# Side-chain substitutions in a nanobody designed against Bacillus subtilis YlxP

The starting design was a 116-residue nanobody (VHH), modelled across the strands and an adjoining helix of YlxP, an uncharacterized protein from Bacillus subtilis. All structures and effects on binding were computed predictions, not measurements.

Target sequence: MIGFAECECIIYDAGSLKEKRAVLKRILTRVQNKFNVSISEIGYQDTWQRTSFGIAAVSSSRVQTEKELQRVLAFIDSFPEIERTITRTEWF

Starting nanobody: QLQLVESGGGLVQAGGSLRLSCTASGSASQMGWFRQGPGKEREFVAVINLVRDRAYYVDSVKGRFTISRDNAKNTLYLQMNSLKSEDTAVYYCAARTLENLASDYWGKGTRVTVSS

Predicted starting complex, target first:
């Protein structure tokens, strides 16, 4: 079972692409270190205050995969620099 | 399942004001407003993070629109002042719960038409 979440987000108070990328690198790196998921920026790479990233989780159980995605999203939401606006999920 | 019901849309002249309401059937951690103009993709308007009590607005509405919440009524508001013709759109309420962070909940929308 593969769960995929696509997240559109706002990066608060980013005044340059450098500032945005630093915030994103920190968040994405911490997600990769803490969870067994694949995560990457997939949209808005040239925009200062917006980003889109995808998260993929794999396990033998849909319930287990749903729980893992919930934990990742809660962790991302704990960062004060970011605000998720739209989240889309698909299951494979 | 969280249900959202929007109201308050209508026809208004440019420079006028309108207040949109969205009543939620339960608690949300974040609520916001999106809009879809004719022939356009749905776009972000405003969001309020109810846990952090923090709001953010798209630049085109900053200073004109105010998002707020009445916790007792489970109701989200969007006060729209100094309306322009480019604000014409169907406005959608959206919400997220702590119990289901992977899915957003959407209302059916309320139409706002700004005439010159």
């Amino acid at each position: 079972m593969i769960g995929f979440a696509e997240c559109e987000c706002i990066i608060y108070d980013a005044g340059s692409l450098k500032e945005k990328r630093a915030v994103l690198k920190r968040i994405l790196t911490r997600v990769q270190n803490k969870f067994n998921v694949s995560i990457s920026e997939i949209g808005y790479q040239d925009t200062w205050q917006r980003t889109s990233f995808g998260i993929a989780a794999v396990s033998s159980s849909r319930v287990q995969t749903e729980k893992e995605l919930q934990r990742v999203l809660a962790f991302i939401d704990s960062f004060p620099e970011i605000e998720r606006t739209i989240t889309r999920t698909e299951w494979f | 399942q969280l249900q959202l019901v929007e109201s308050g849309g209508g026809l208004v002249q440019a420079g006028g004001s309108l207040r949109l309401s969205c009543t939620a059937s339960g608690s949300a951690s974040q609520m916001g407003w999106f809009r879809q103009g004719p022939g356009k993709e749905r776009e972000f308007v405003a969001v309020i993070n109810l846990v952090r009590d923090r709001a953010y607005y798209v630049d085109s509405v900053k200073g004109r629109f105010t998002i707020s919440r009445d916790n007792a009524k489970n109701t989200l508001y969007l006060q729209m002042n100094s309306l322009k013709s480019e604000d014409t759109a169907v406005y959608y309420c959206a919400a997220r719960t702590l119990e289901n962070l992977a899915s957003d909940y959407w209302g059916k929308g309320t139409r706002v038409t700004v005439s010159s």

Residues are numbered sequentially along each chain, not by an antibody scheme. Binder Phe34 and Phe44 together covered target strand residues Ile10, Thr85 and Ile86, while binder Gln30 and Asn49 hydrogen-bonded to target Glu83. Binder Arg52, Arg54 and Tyr56 met the target loops bearing Tyr12 and Pro80. In the nanobody's third binding loop, Arg96 and Asp104 bonded to the target's strand backbone, and Asn100 and Leu101 engaged the helix around target Gln70.

## 1. Gln30Arg

Gln30Arg left predicted affinity essentially unchanged, and the starting design remained the parent. Arginine formed a salt bridge with target Glu83 in place of glutamine's hydrogen bonds to that residue and the target Arg84 backbone. Binder Arg52 also lost its contacts with target Ser78 and Pro80, so gains and losses may have cancelled.

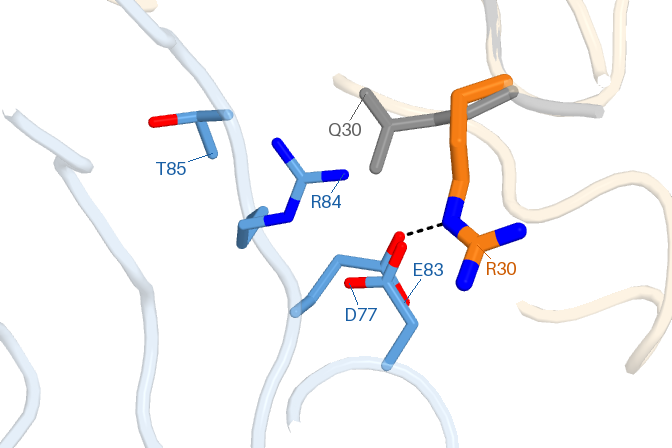
Gln30Arg near target Asp77, Glu83, Arg84 and Thr85, with the old side chain in gray, the new one in orange and target residues in blue. Only one of the repeated predictions is pictured each time, with dashes for its possible hydrogen bonds; the text counts only contacts that most of the models share.

## 2. Val47Tyr

Val47Tyr was predicted to destabilize the complex and was not kept. Valine had only grazed target Ile10 and Glu83, whereas tyrosine lay against Glu83 and Thr85 and bonded to the Thr85 backbone. However, binder Phe44 lost contact with target Thr85 and binder Arg52 changed partners, suggesting that the ring crowded its neighbors.

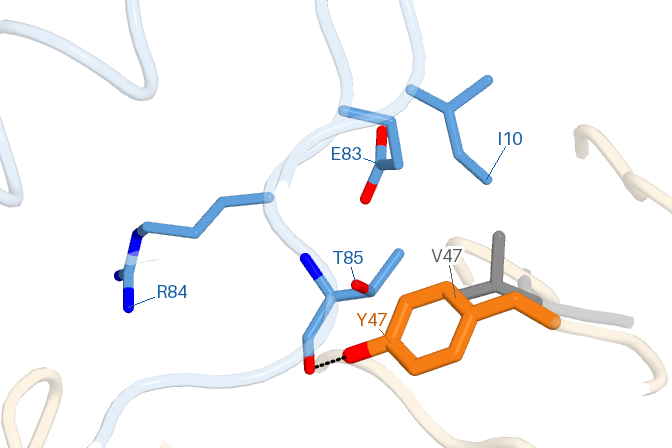
Val47Tyr beside target Ile10, Glu83, Arg84 and Thr85.

## 3. Ala102Leu

Predicted affinity was higher with Ala102Leu, and this mutant became the parent. Alanine had scarcely reached the target. Leucine settled against target helix residues Glu66, Leu69, Gln70 and Leu73 and strand residue Thr89, probably burying nonpolar surface in a space that a methyl group could not fill.

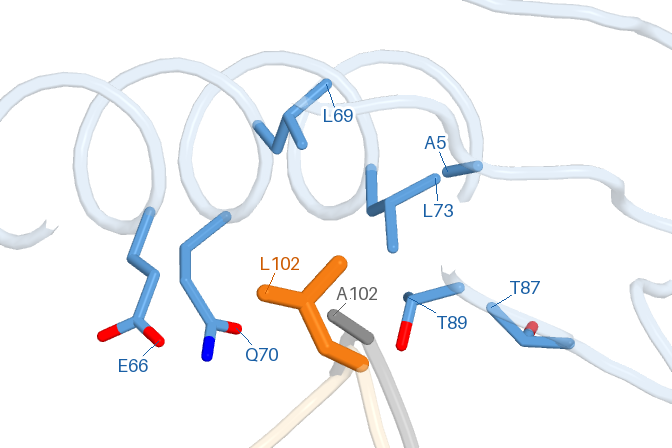
Ala102Leu among target Glu66, Leu69, Gln70, Leu73 and Thr89.

## 4. Gln30Val

Gln30Val was predicted to stabilize the complex and was carried forward with Leu102. Valine gave up glutamine's hydrogen bonds to target Glu83 and Arg84, making only marginal contact. Binder Asp104 gained packing against target Ile86, but binder Phe34, Arg52 and Arg96 lost interactions. These contacts did not readily explain the gain; possibly glutamine's bonds had not repaid the cost of desolvating and ordering it.

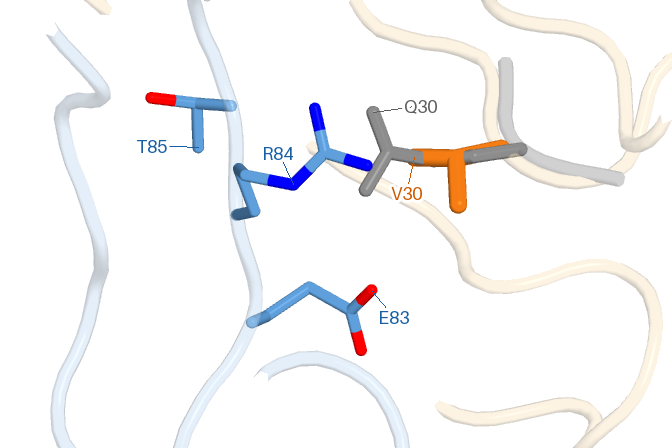
Gln30Val with target Glu83, Arg84 and Thr85.

## 5. Ala55Thr

Ala55Thr made no appreciable difference to predicted affinity, and the parent was retained. Both side chains merely brushed target Tyr12. A hydrogen bond from binder Arg96 to the target Thr85 backbone appeared without evident benefit.

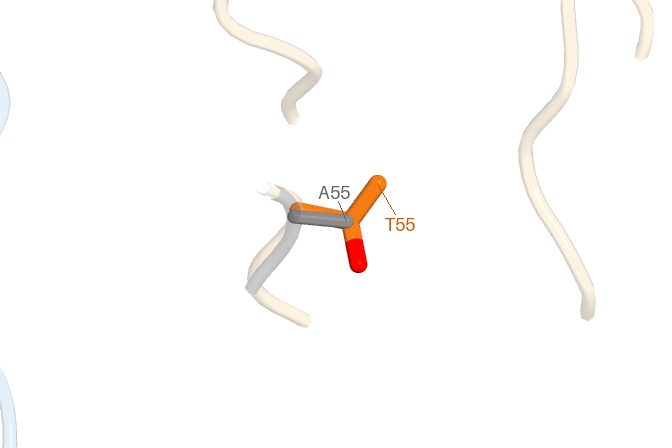
Ala55Thr, with no target residue close enough to be drawn.

## 6. Arg96Asp

The Arg96Asp mutant had a much lower predicted affinity and was discarded. Arginine had rested against target Arg84 and bonded to its backbone despite their like charges. Aspartate could not be placed reliably, so its contacts were uncertain. Although opposite in charge to target Arg84, it presumably lacked the reach and hydrogen-bond donors that this site needed.

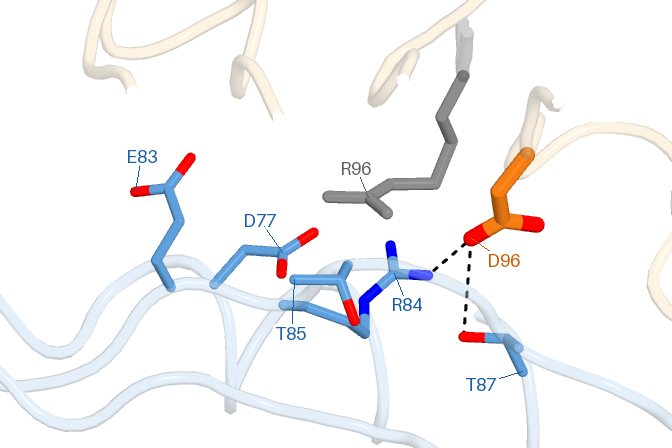
Arg96Asp near target Asp77, Glu83, Arg84, Thr85 and Thr87.

## 7. Arg54Trp

Arg54Trp was predicted to destabilize the complex strongly, so arginine stayed. Tryptophan kept contact with target Tyr12 and leaned on Pro80, but lost arginine's hydrogen bond to the Pro80 backbone. Among other shifts, the bond between binder Asn100 and target Gln70 disappeared. Aromatic packing apparently could not replace these polar interactions.

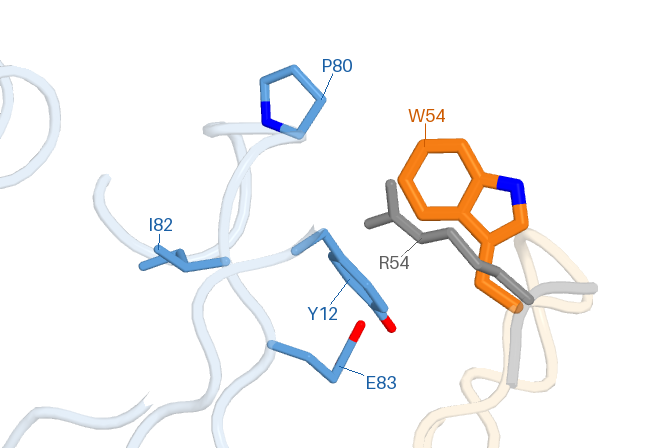
Arg54Trp beside target Tyr12, Pro80, Ile82 and Glu83.

## 8. Val30His

With Val30His, predicted affinity was lower, and valine was retained. Histidine contacted and hydrogen-bonded to target Glu83, which valine had hardly reached, while binder Asp104 lost its packing against target Ile86. Together with the glutamine and arginine results, this suggested that a polar link to target Glu83 from this position brought no net advantage.

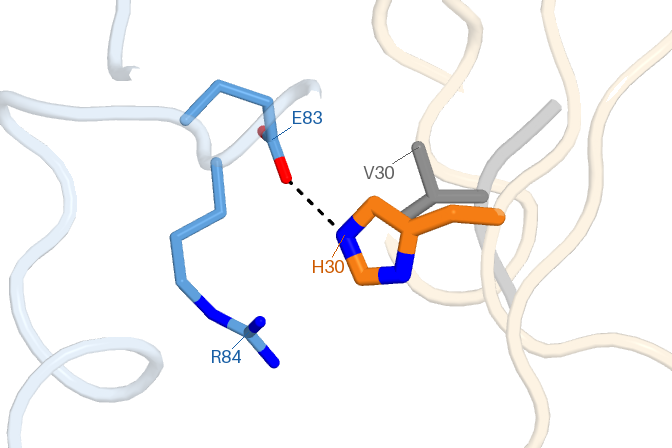
Val30His with target Glu83 and Arg84.

## 9. Leu102Trp

Leu102Trp lowered predicted affinity and was set aside. Tryptophan preserved most of leucine's contacts, reached target Trp91 and hydrogen-bonded to target Thr89. It no longer met target Leu73, however, and binder Asn100 lost its bond to target Gln70. The rigid indole may have fitted the helix less well than leucine.

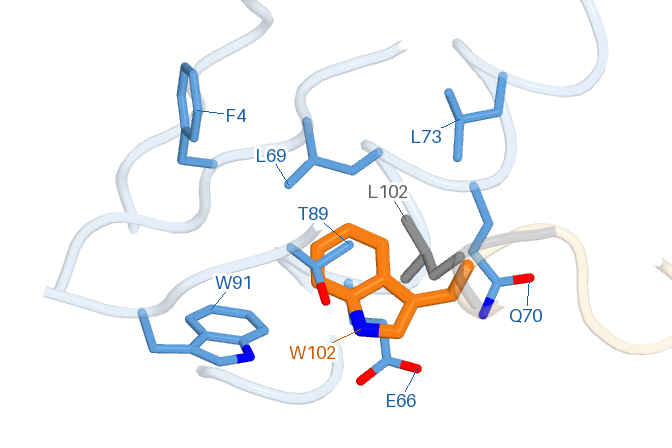
Leu102Trp among target Glu66, Leu69, Gln70, Leu73, Thr89 and Trp91.

## 10. Asp104Tyr

The substitution Asp104Tyr was predicted to destabilize the complex and was not adopted. Aspartate had contacted target Ile86 and Thr87 and bonded to the Thr87 backbone. Tyrosine lay over target Thr85 and Ile86 without that bond. This and other losses apparently outweighed new salt bridges from binder Arg96 to target Asp77 and Glu83.

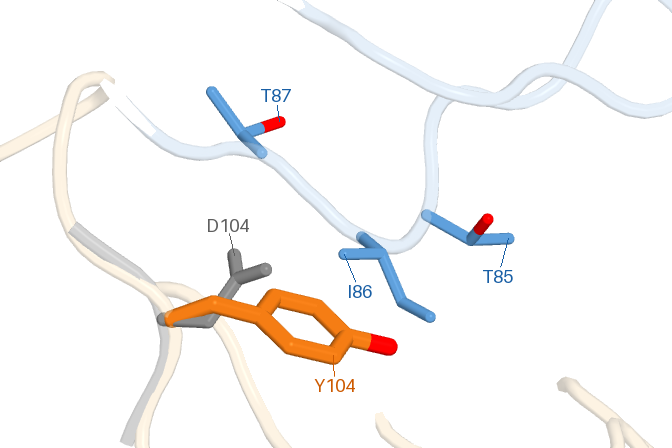
Asp104Tyr alongside target Thr85, Ile86 and Thr87.

## 11. Arg54Phe

Predicted affinity was far lower for Arg54Phe, leaving the parent in place. Phenylalanine still contacted target Tyr12, but its side chain could not donate a hydrogen bond to the target Pro80 backbone. Binder Asn100 again lost its bond to target Gln70. The parallel with tryptophan supported an anchoring role for arginine.

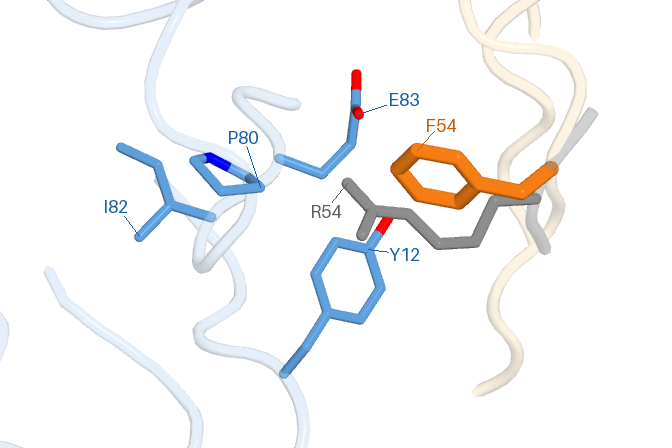
Arg54Phe near target Tyr12, Pro80, Ile82 and Glu83.

## 12. Asn49Tyr

Asn49Tyr was predicted to destabilize the complex severely and was rejected. Asparagine had sat against target Glu83 and hydrogen-bonded to it. The placement of tyrosine was too uncertain to assign contacts, though the ring may have been too large for this compact polar site.

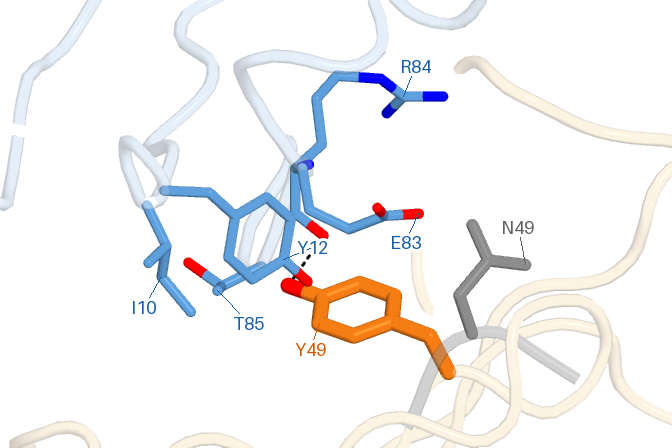
Asn49Tyr with target Ile10, Tyr12, Glu83, Arg84 and Thr85.

## 13. Val47Leu

The Val47Leu mutant roughly matched the parent in predicted affinity and was not carried forward. In this parent valine contacted target Glu83, and leucine extended to target Ile10 as well, with mixed changes elsewhere. The position seemed to tolerate a modest aliphatic enlargement more readily than a tyrosine ring.

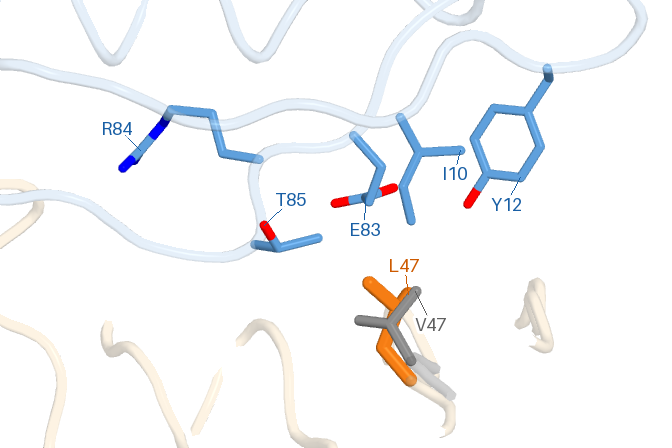
Val47Leu beside target Ile10, Tyr12, Glu83, Arg84 and Thr85.

## 14. Ser103Arg

Ser103Arg gave a higher predicted affinity and joined Val30 and Leu102 in the parent. Neither serine nor arginine made persistent contact with the target. Binder Arg52 regained a hydrogen bond to the target Ser78 backbone, but that had also occurred in the neutral Val47Leu mutant, so the contacts left the improvement unexplained.

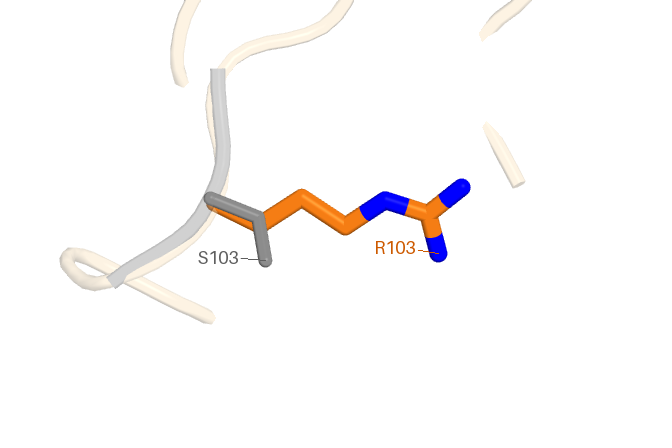
Ser103Arg, with no target residue near enough to be shown.

## 15. Tyr56Leu

Tyr56Leu was predicted to destabilize the complex, and tyrosine was kept. Leucine maintained the contacts with target Ile10 and Tyr12 and added Glu83. However, binder Arg54 lost its packing against target Tyr12, and binder Arg52 switched partners. The aromatic ring may have helped to organize this group of side chains.

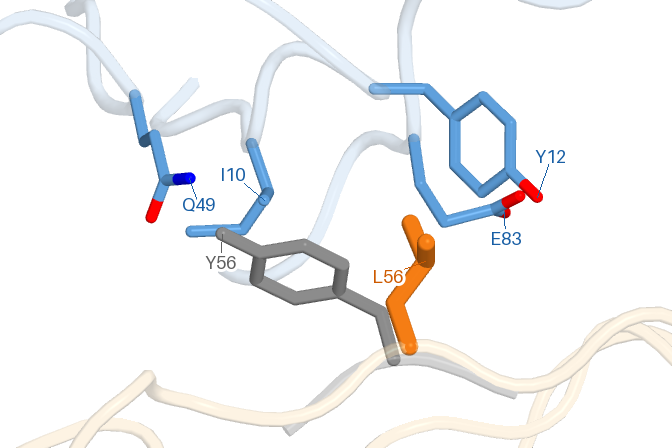
Tyr56Leu near target Ile10, Tyr12, Gln49 and Glu83.

## Final design

The best design overall was Gln30Val/Ala102Leu/Ser103Arg. Its predicted affinity was much higher than that of the starting nanobody, and its interface was modelled with moderate confidence.

Final sequence: QLQLVESGGGLVQAGGSLRLSCTASGSASVMGWFRQGPGKEREFVAVINLVRDRAYYVDSVKGRFTISRDNAKNTLYLQMNSLKSEDTAVYYCAARTLENLLRDYWGKGTRVTVSS

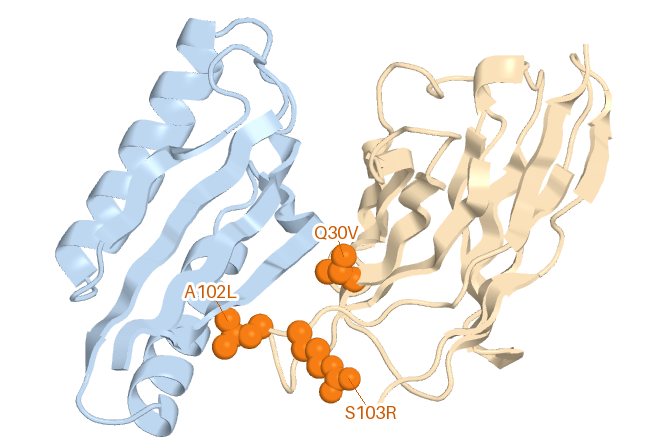
The whole final complex, with the target in pale blue, the binder in pale orange and side chains that differ from the start as orange spheres.

## What the predictions favored against YlxP

The predictions favored polar side chains that bonded to the target's backbone: binder Arg54 to target Pro80, binder Arg96 to target Arg84, and binder Asp104 to target Thr87. They also favored a compact asparagine at binder position 49, facing target Glu83, and tyrosine at 56, over target Ile10 and Tyr12. Between the target's helix and strand, leucine suited binder position 102 better than either alanine or tryptophan. Binder Phe34, Phe44, Leu101 and Trp106 supplied further packing but were not varied.

Elsewhere on the binder, the preferred residues were valine at 30, valine or leucine at 47 and, for unclear reasons, arginine at 103. The changes to avoid were charge reversal at 96, loss of the ring at 56, and the aromatic replacements tried at 30, 47, 49, 54, 102 and 104. New hydrogen bonds or salt bridges were not enough to raise predicted affinity when they came at the expense of existing anchors and packing.